The target is a Na+-translocating membrane potential-generating system MpsC domain-containing protein from Thermoactinomycetaceae.

Target sequence: MPAMSKGACEAKVCELFTKYHKDMVGRGTKHVRTMLSDELLLIEQDGVLTKEEQNILRFDENGRLIKDIRRRLFEAYRNRLEKEIEQVIGGTITFLAFDIQPVNEKIRVIYSVERLG

Starting minibinder: MSKKEKKIKKELKFILEQYFAVRDNKGHLSEKTKKKYLRKLRKWEREVAGNPDIKKIRDFVLSIVEADE

Computed backbone of the complex, before any changes:
């Protein structure tokens, strides 16, 4: 595979997450940031809640319902998404966490990088 | 990258792994455990200030732990 710069890999991963978020919930996010290193791949998505979710949040204890729904949606796409990520970075990743903070309207996805390049 | 910076990066990864293992098993962090991780993350602030990539990773991890609860 052609080698890409760290910045190019990060940008492409941002595009993947924007695409998959749009596929999952019908719209993109406000902002996506990716930080790739030799140990970790960190993705942060801002503005992730739909209007419906924002309204439900007022009545959803600690965002529990929103967290459950978003985790299930992520799991439905996770394997395909991760294969595309590995193609972009030219390496191997292991899933660490899907972290959603509904009040802050953020989703963070965290991978351990097992091999890069 | 210096030996110290390599060590910090590995500790950041370890903290993330432990944080999510605890949270996934218990549903949330105890206040004692949260304080422990925050102390570790904050102690490196001066050490990472001169390395933007490691600082970004540390700040990212810190923001996750701080927002817990």
């Amino acid at each position: 595979m052609p080698a890409m710069s760290k910045g190019a890999c990060e940008a492409k991963v941002c595009e993947l997450f924007t695409k998959y978020h749009k596929d999952m919930v019908g719209r993109g996010t406000k902002h996506v940031r990716t930080m790739l290193s030799d140990e970790l791949l960190l993705i942060e998505q801002d503005g992730v809640l739909t209007k419906e979710e924002q309204n439900i949040l007022r009545f959803d204890e600690n965002g529990r319902l929103i967290k459950d729904i978003r985790r299930r949606l992520f799991e439905a796409y996770r394997n395909r998404l991760e294969k595309e990520i590995e193609q972009v970075i030219g390496g191997t990743i292991t899933f660490l966490a899907f972290d959603i903070q509904p009040v802050n309207e953020k989703i963070r996805v965290i991978y351990s990088v097992e091999r890069l390049g | 990258m210096s030996k110290k910076e390599k060590k910090i990066k590995k500790e950041l990864k370890f903290i993330l792994e432990q944080y999510f293992a605890v949270r996934d098993n218990k549903g949330h962090l105890s206040e004692k455990t949260k304080k422990k991780y925050l102390r570790k993350l904050r102690k490196w602030e001066r050490e990472v200030a001169g390395n933007p990539d490691i600082k970004k990773i540390r700040d990212f991890v810190l923001s996750i732990v701080e927002a817990d609860e």

Every structure and binding effect described here is a computed prediction, not a measurement.

## Candidate 1

The starting binder, our first template, receives p.Phe20Leu and p.Ser63Lys. Phe20, in helix 1, rests against the target's Ala97, Asp99 and Ile110, while Ser63, in helix 3, hydrogen-bonds to target Arg108. The pair is predicted to be severely damaging and is dropped. No reliable complex emerges. Leucine may cover too little surface, or lysine may repel Arg108.

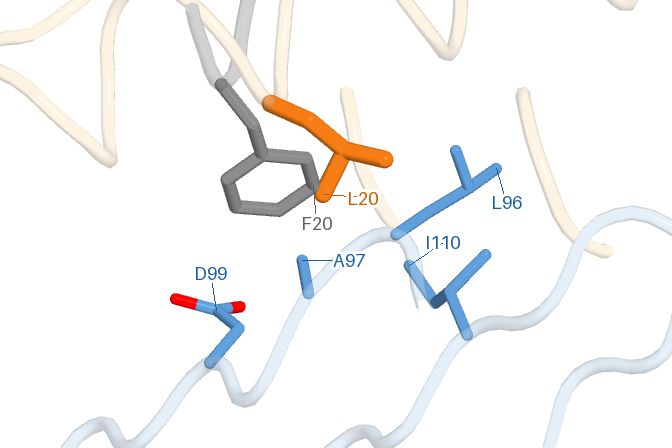
Position 20 in p.Phe20Leu beside target Leu96, Ala97, Asp99 and Ile110, with the old side chain gray, the new one orange and target residues blue. The close-ups each come from a single predicted structure, whose polar contacts are dashed; the discussion ignores those that don't recur across predictions.

## Candidate 2

In p.Phe14Lys and p.Ala67Glu, the phenylalanine has no lasting target contact and the alanine only grazes target Gln101 and Asn104. Predicted affinity is higher, and this becomes the template. Lys14 stays clear of the interface, while Glu67 forms a salt bridge with target Arg108. That bridge is a plausible contributor, although neither mutation is tested alone.

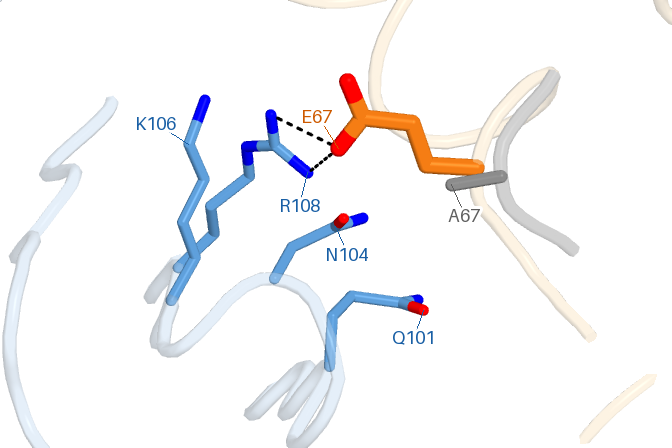
The p.Ala67Glu site with target Gln101, Asn104, Lys106 and Arg108.

## Candidate 3

Next come p.Phe20Tyr and p.Lys56Arg. Phe20 lies on target Ala97 and Ile110, and Lys56, in helix 3, brushes target Met35. The candidate is expected to be a stronger binder, so both mutations are retained. Tyr20 spans the target's Leu96, Ala97, Asp99 and Ile110 and hydrogen-bonds to Asp99. Arg56 leans on Met35 and pairs with target Glu10, despite the like charge of target Lys6 nearby. Each may help by combining nonpolar contact with a polar bond.

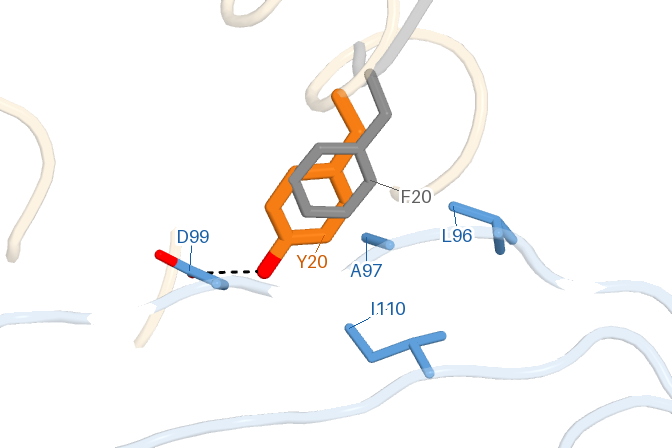
The p.Phe20Tyr site with target Leu96, Ala97, Asp99 and Ile110.

## Candidate 4

The mutation p.Lys13Tyr replaces a helix 1 lysine that lies against target Leu40, forms a salt bridge with target Glu39, and hydrogen-bonds to that residue's backbone and to target Ser112. The calculation strongly disfavors it, and the template stands. The binder can no longer be placed reliably, probably because a rigid, neutral ring cannot reproduce the bonds of a flexible, charged side chain.

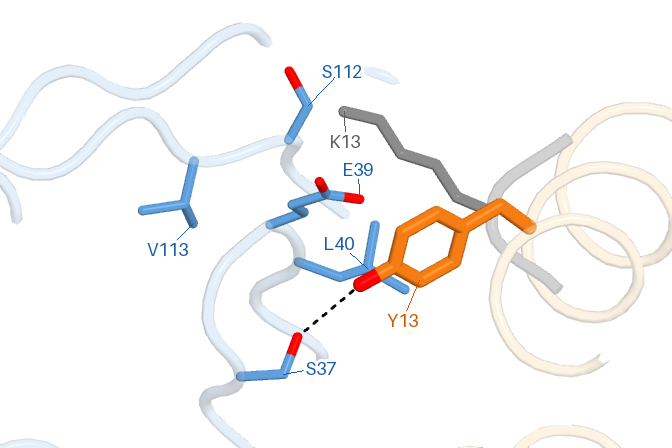
The p.Lys13Tyr site with target Glu39, Leu40 and Ser112.

## Candidate 5

One turn away, p.Lys9Leu replaces a lysine that pairs with target Asp38 and touches target Glu39. This is predicted to be advantageous and joins the template. Leu9 settles against the target's Ser37 and Glu39, and binder Lys10 regains a contact with Glu39. Salt bridges open to water are often worth little, so a close fit against this loop may count for more.

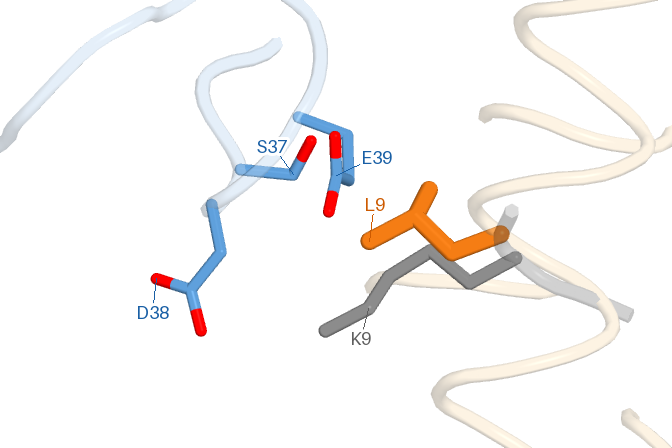
The p.Lys9Leu site with target Ser37, Asp38 and Glu39.

## Candidate 6

Two side chains shorten in p.Leu9Thr and p.Glu67Asp: the leucine against target Ser37 and Glu39, and the glutamate paired with target Arg108. The candidate is predicted to bind more weakly and is set aside. Asp67 keeps the salt bridge, but Thr9 touches only Glu39. Reduced coverage of the loop is one possible cause.

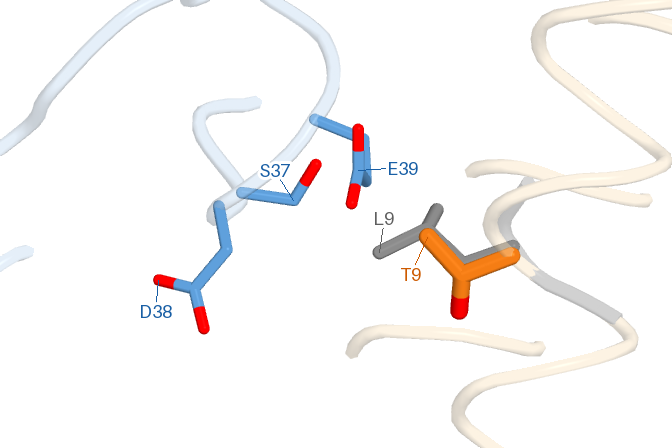
The p.Leu9Thr site with target Ser37, Asp38 and Glu39.

## Candidate 7

Both p.Asp53Glu and p.Glu67Lys alter helix 3 salt bridges, to target Lys6 and Arg108 respectively. Predicted affinity is essentially unchanged, as is the template. Glu53 keeps its bridge and also lies along Lys6, whereas Lys67 has no steady partner. Either the bridge to Arg108 is dispensable or Glu53 offsets its loss.

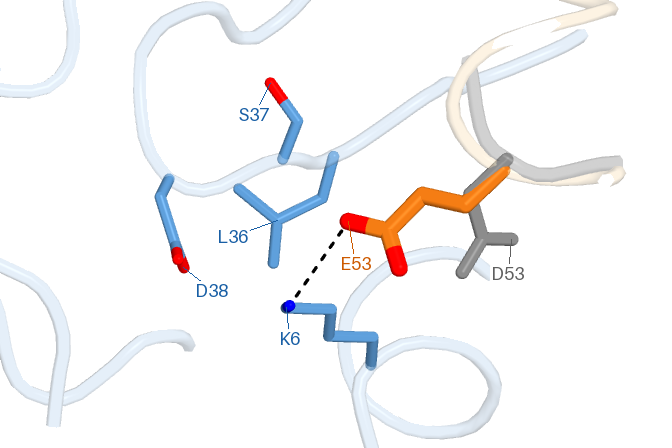
The p.Asp53Glu site with target Lys6, Leu36, Ser37 and Asp38.

## Candidate 8

Helix 1 takes p.Leu16Met and p.Tyr20Leu. Leu16 sits on target Leu40 and Ile110, and Tyr20 covers the neighboring patch while bonding to target Asp99. A weaker binder is expected, and neither mutation is kept. Met16 loses Leu40, and Leu20 retains the nonpolar contacts but loses Asp99. Either loss could matter. The complex still forms, suggesting that Leu20 alone may not explain candidate 1.

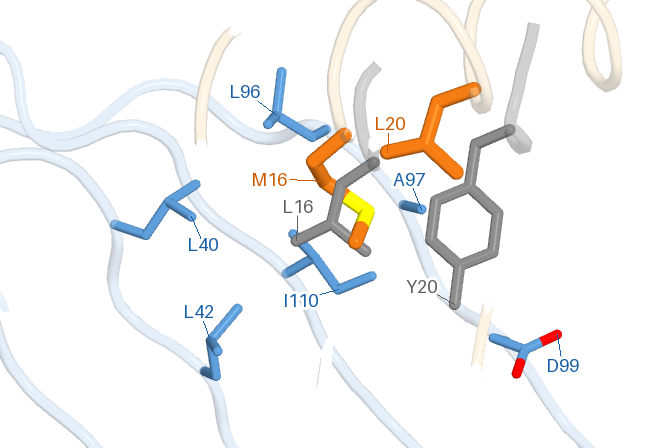
The p.Tyr20Leu and p.Leu16Met sites with target Leu40, Leu96, Ala97, Asp99 and Ile110.

## Candidate 9

With p.Leu9Asn and p.Glu67Asp, the contacts to target Ser37, Glu39 and Arg108 are probed again. Predicted affinity is lower, so the template is kept. Asn9 hydrogen-bonds to Ser37 and touches Glu39, but Asp67 now has no stable contact, and binder Leu16 loses target Ile110. Position 9 may prefer a nonpolar group, though the aspartate shared with candidate 6 could account for both results.

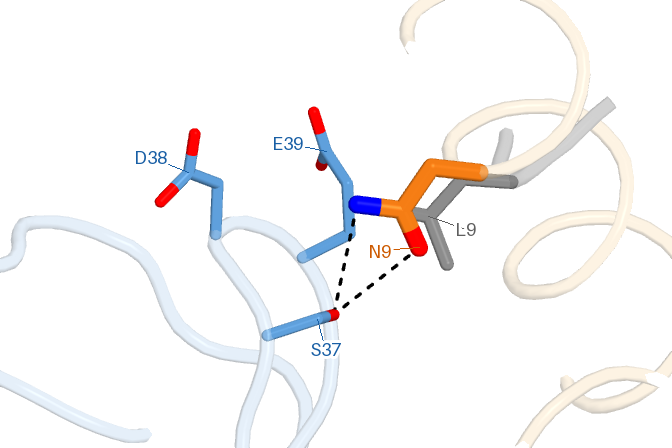
The p.Leu9Asn site with target Ser37, Asp38 and Glu39.

## Candidate 10

The single mutation p.Ser63Asp affects a serine that now only skims target Arg108. It is predicted to be tolerated, without displacing the template. Asp63 is equally marginal, and its charge apparently adds little without a close pairing.

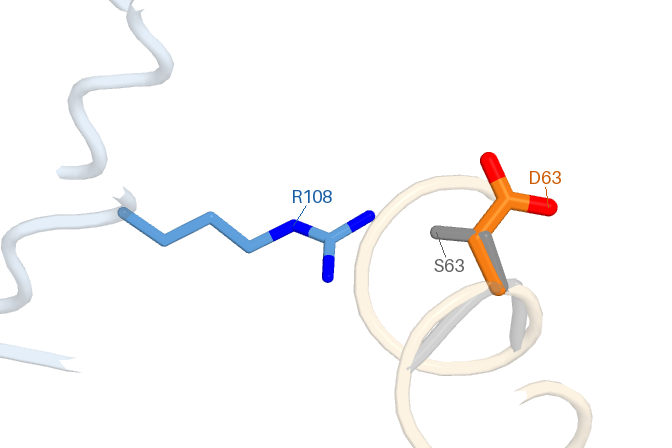
The p.Ser63Asp site with target Arg108.

## Candidate 11

In helix 2, p.Tyr37Ile and p.Lys43Arg replace residues with no persistent target contact. The calculation is indifferent, and the template stays. The new side chains also remain off the interface, which probably explains the result.

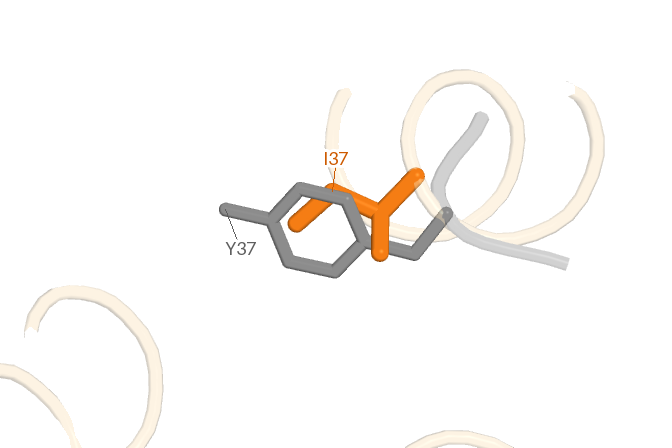
The p.Tyr37Ile site, with no target residue near enough to show.

## Candidate 12

The mutations p.Leu16Glu and p.Ile57Leu change residues resting on the target's strands, Leu16 on Leu40 and Ile110, and Ile57 on Leu42. Predicted affinity is far lower, and the pair is discarded. No dependable binding arrangement is found. Burying a carboxylate among nonpolar side chains is the likelier problem, but Leu57 may contribute.

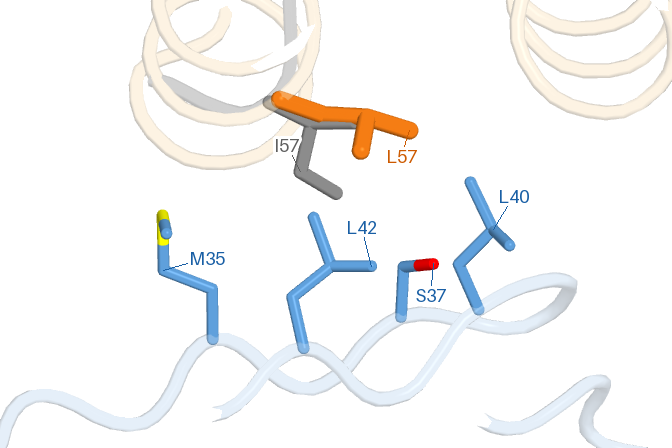
The p.Ile57Leu variant overlaid on the template's pose, with target Met35, Ser37, Leu40 and Leu42.

## Candidate 13

Here p.Leu16Gly removes the side chain on target Leu40 and Ile110, while p.Arg56Lys changes the partner of target Glu10 and Met35. The candidate is expected to be a much weaker binder and is not retained. The binder shifts: Gly16 just grazes target Leu96, Lys56 pairs with target Glu44, and Tyr20 loses its bond to target Asp99. Since earlier templates carried Lys56, suspicion falls on glycine, which can leave a cavity and destabilize a helix.

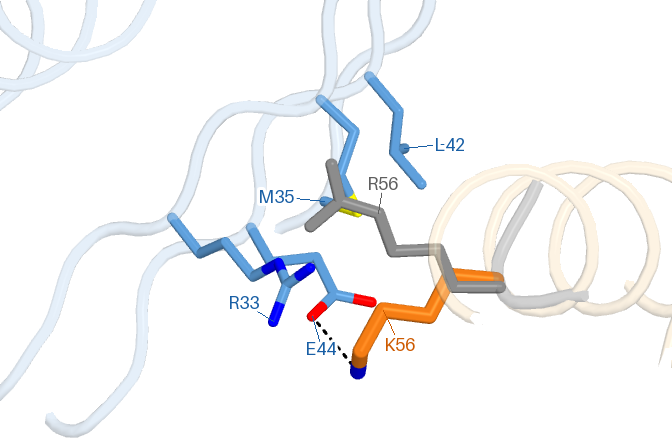
The p.Arg56Lys site, with the template overlaid on the new pose, beside target Arg33, Met35, Leu42 and Glu44.

## Candidate 14

This candidate combines p.Lys13Gln and p.Phe60Leu. Lys13 bonds to target Glu39 and Ser112, and Phe60, in helix 3, touches the target's Met35, Leu42, Glu44, Arg108 and Ile110. The pair is predicted to be highly damaging, leaving the template in place. Gln13 retains only target Leu40, and Leu60 no longer reaches Glu44 or Ile110. The lost charge and the lost ring may both be costly.

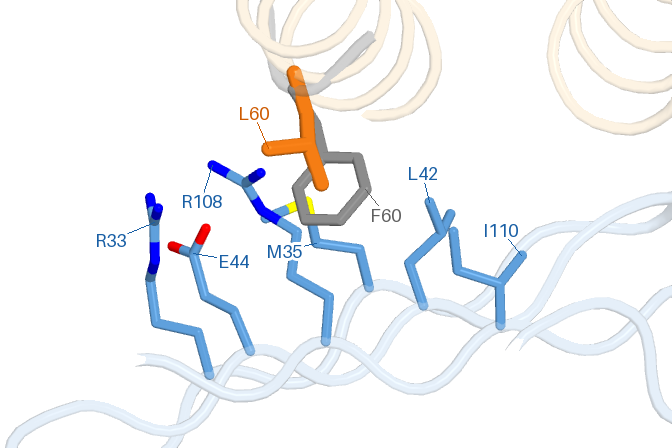
The p.Phe60Leu site with target Met35, Leu42, Glu44, Arg108 and Ile110.

## Candidate 15

The mutations p.Tyr20Pro and p.Ile57Val replace the ring over target Leu96, Ala97, Asp99 and Ile110 and the isoleucine on target Leu42. This candidate is predicted to bind far more weakly and is abandoned. In a shifted complex, Pro20 makes no steady contact and Val57 meets Ile110 instead. Proline probably distorts helix 1, although valine's share is unknown.

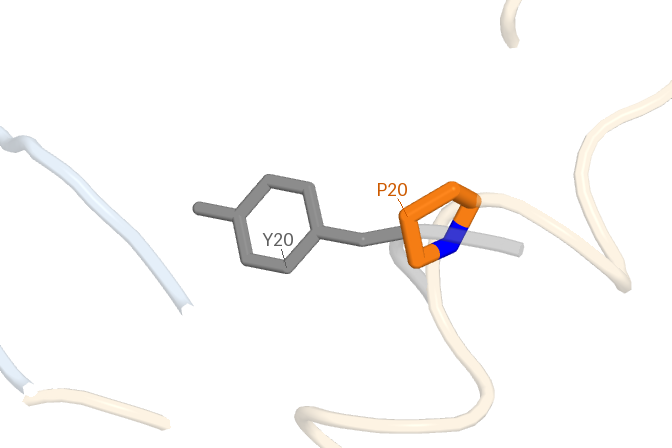
The p.Tyr20Pro site, with the template overlaid on the new pose and no target residue near enough to show.

## Candidate 16

Now p.Lys7Glu, at a helix 1 position without steady target contact, accompanies p.Ser63Asp at the fringe of target Arg108. Predicted affinity hardly moves, and the template is unchanged. Neither carboxylate finds a firm partner on the target, consistent with candidate 10.

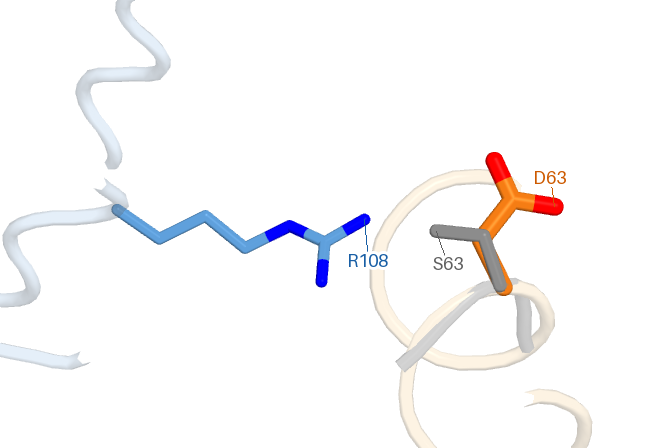
The p.Ser63Asp site and neighboring target Arg108.

## What the target wants

The best design is candidate 5, carrying p.Lys9Leu, p.Phe14Lys, p.Phe20Tyr, p.Lys56Arg and p.Ala67Glu. Its interface is modelled with confidence, and it is predicted to bind far more tightly than the starting binder.

Final sequence: MSKKEKKILKELKKILEQYYAVRDNKGHLSEKTKKKYLRKLRKWEREVAGNPDIKRIRDFVLSIVEEDE

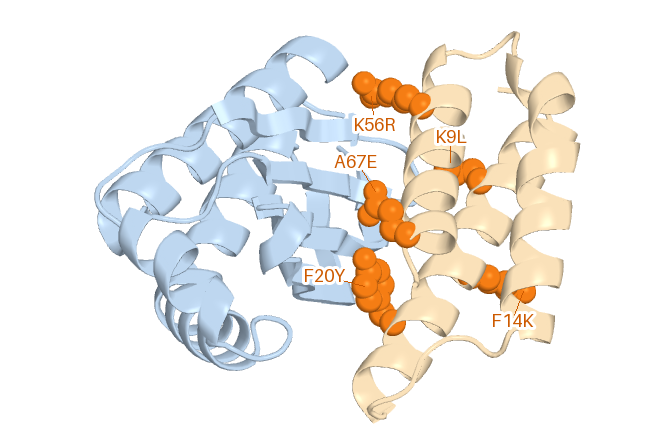
The final complex, with the target pale blue, the binder pale orange and the mutated side chains as orange spheres.

The predictions favor a binder whose helices 1 and 3 cover the target's nonpolar strand residues, notably Met35, Leu40, Leu42, Leu96 and Ile110. Binder Leu16, Ile57 and Phe60 supply that cover, together with Tyr20, whose hydroxyl reaches target Asp99.

Around this center, the clearest preferences are lysine at binder position 13, bonded to target Glu39 and Ser112, and leucine at 9, against the adjoining loop. The favored design also pairs Arg56 with target Glu10, an acid at 53 with target Lys6, and Glu67 with target Arg108, though the last bridge may be optional. Binder positions 7, 37, 43 and 63 tolerate the changes made in candidates 10, 11 and 16.

The calculations argue against tyrosine at 13. From paired mutations, and so with less certainty, they also disfavor glutamine there, a charge or glycine at 16, proline at 20, and trading the rings at 20 or 60 for leucine.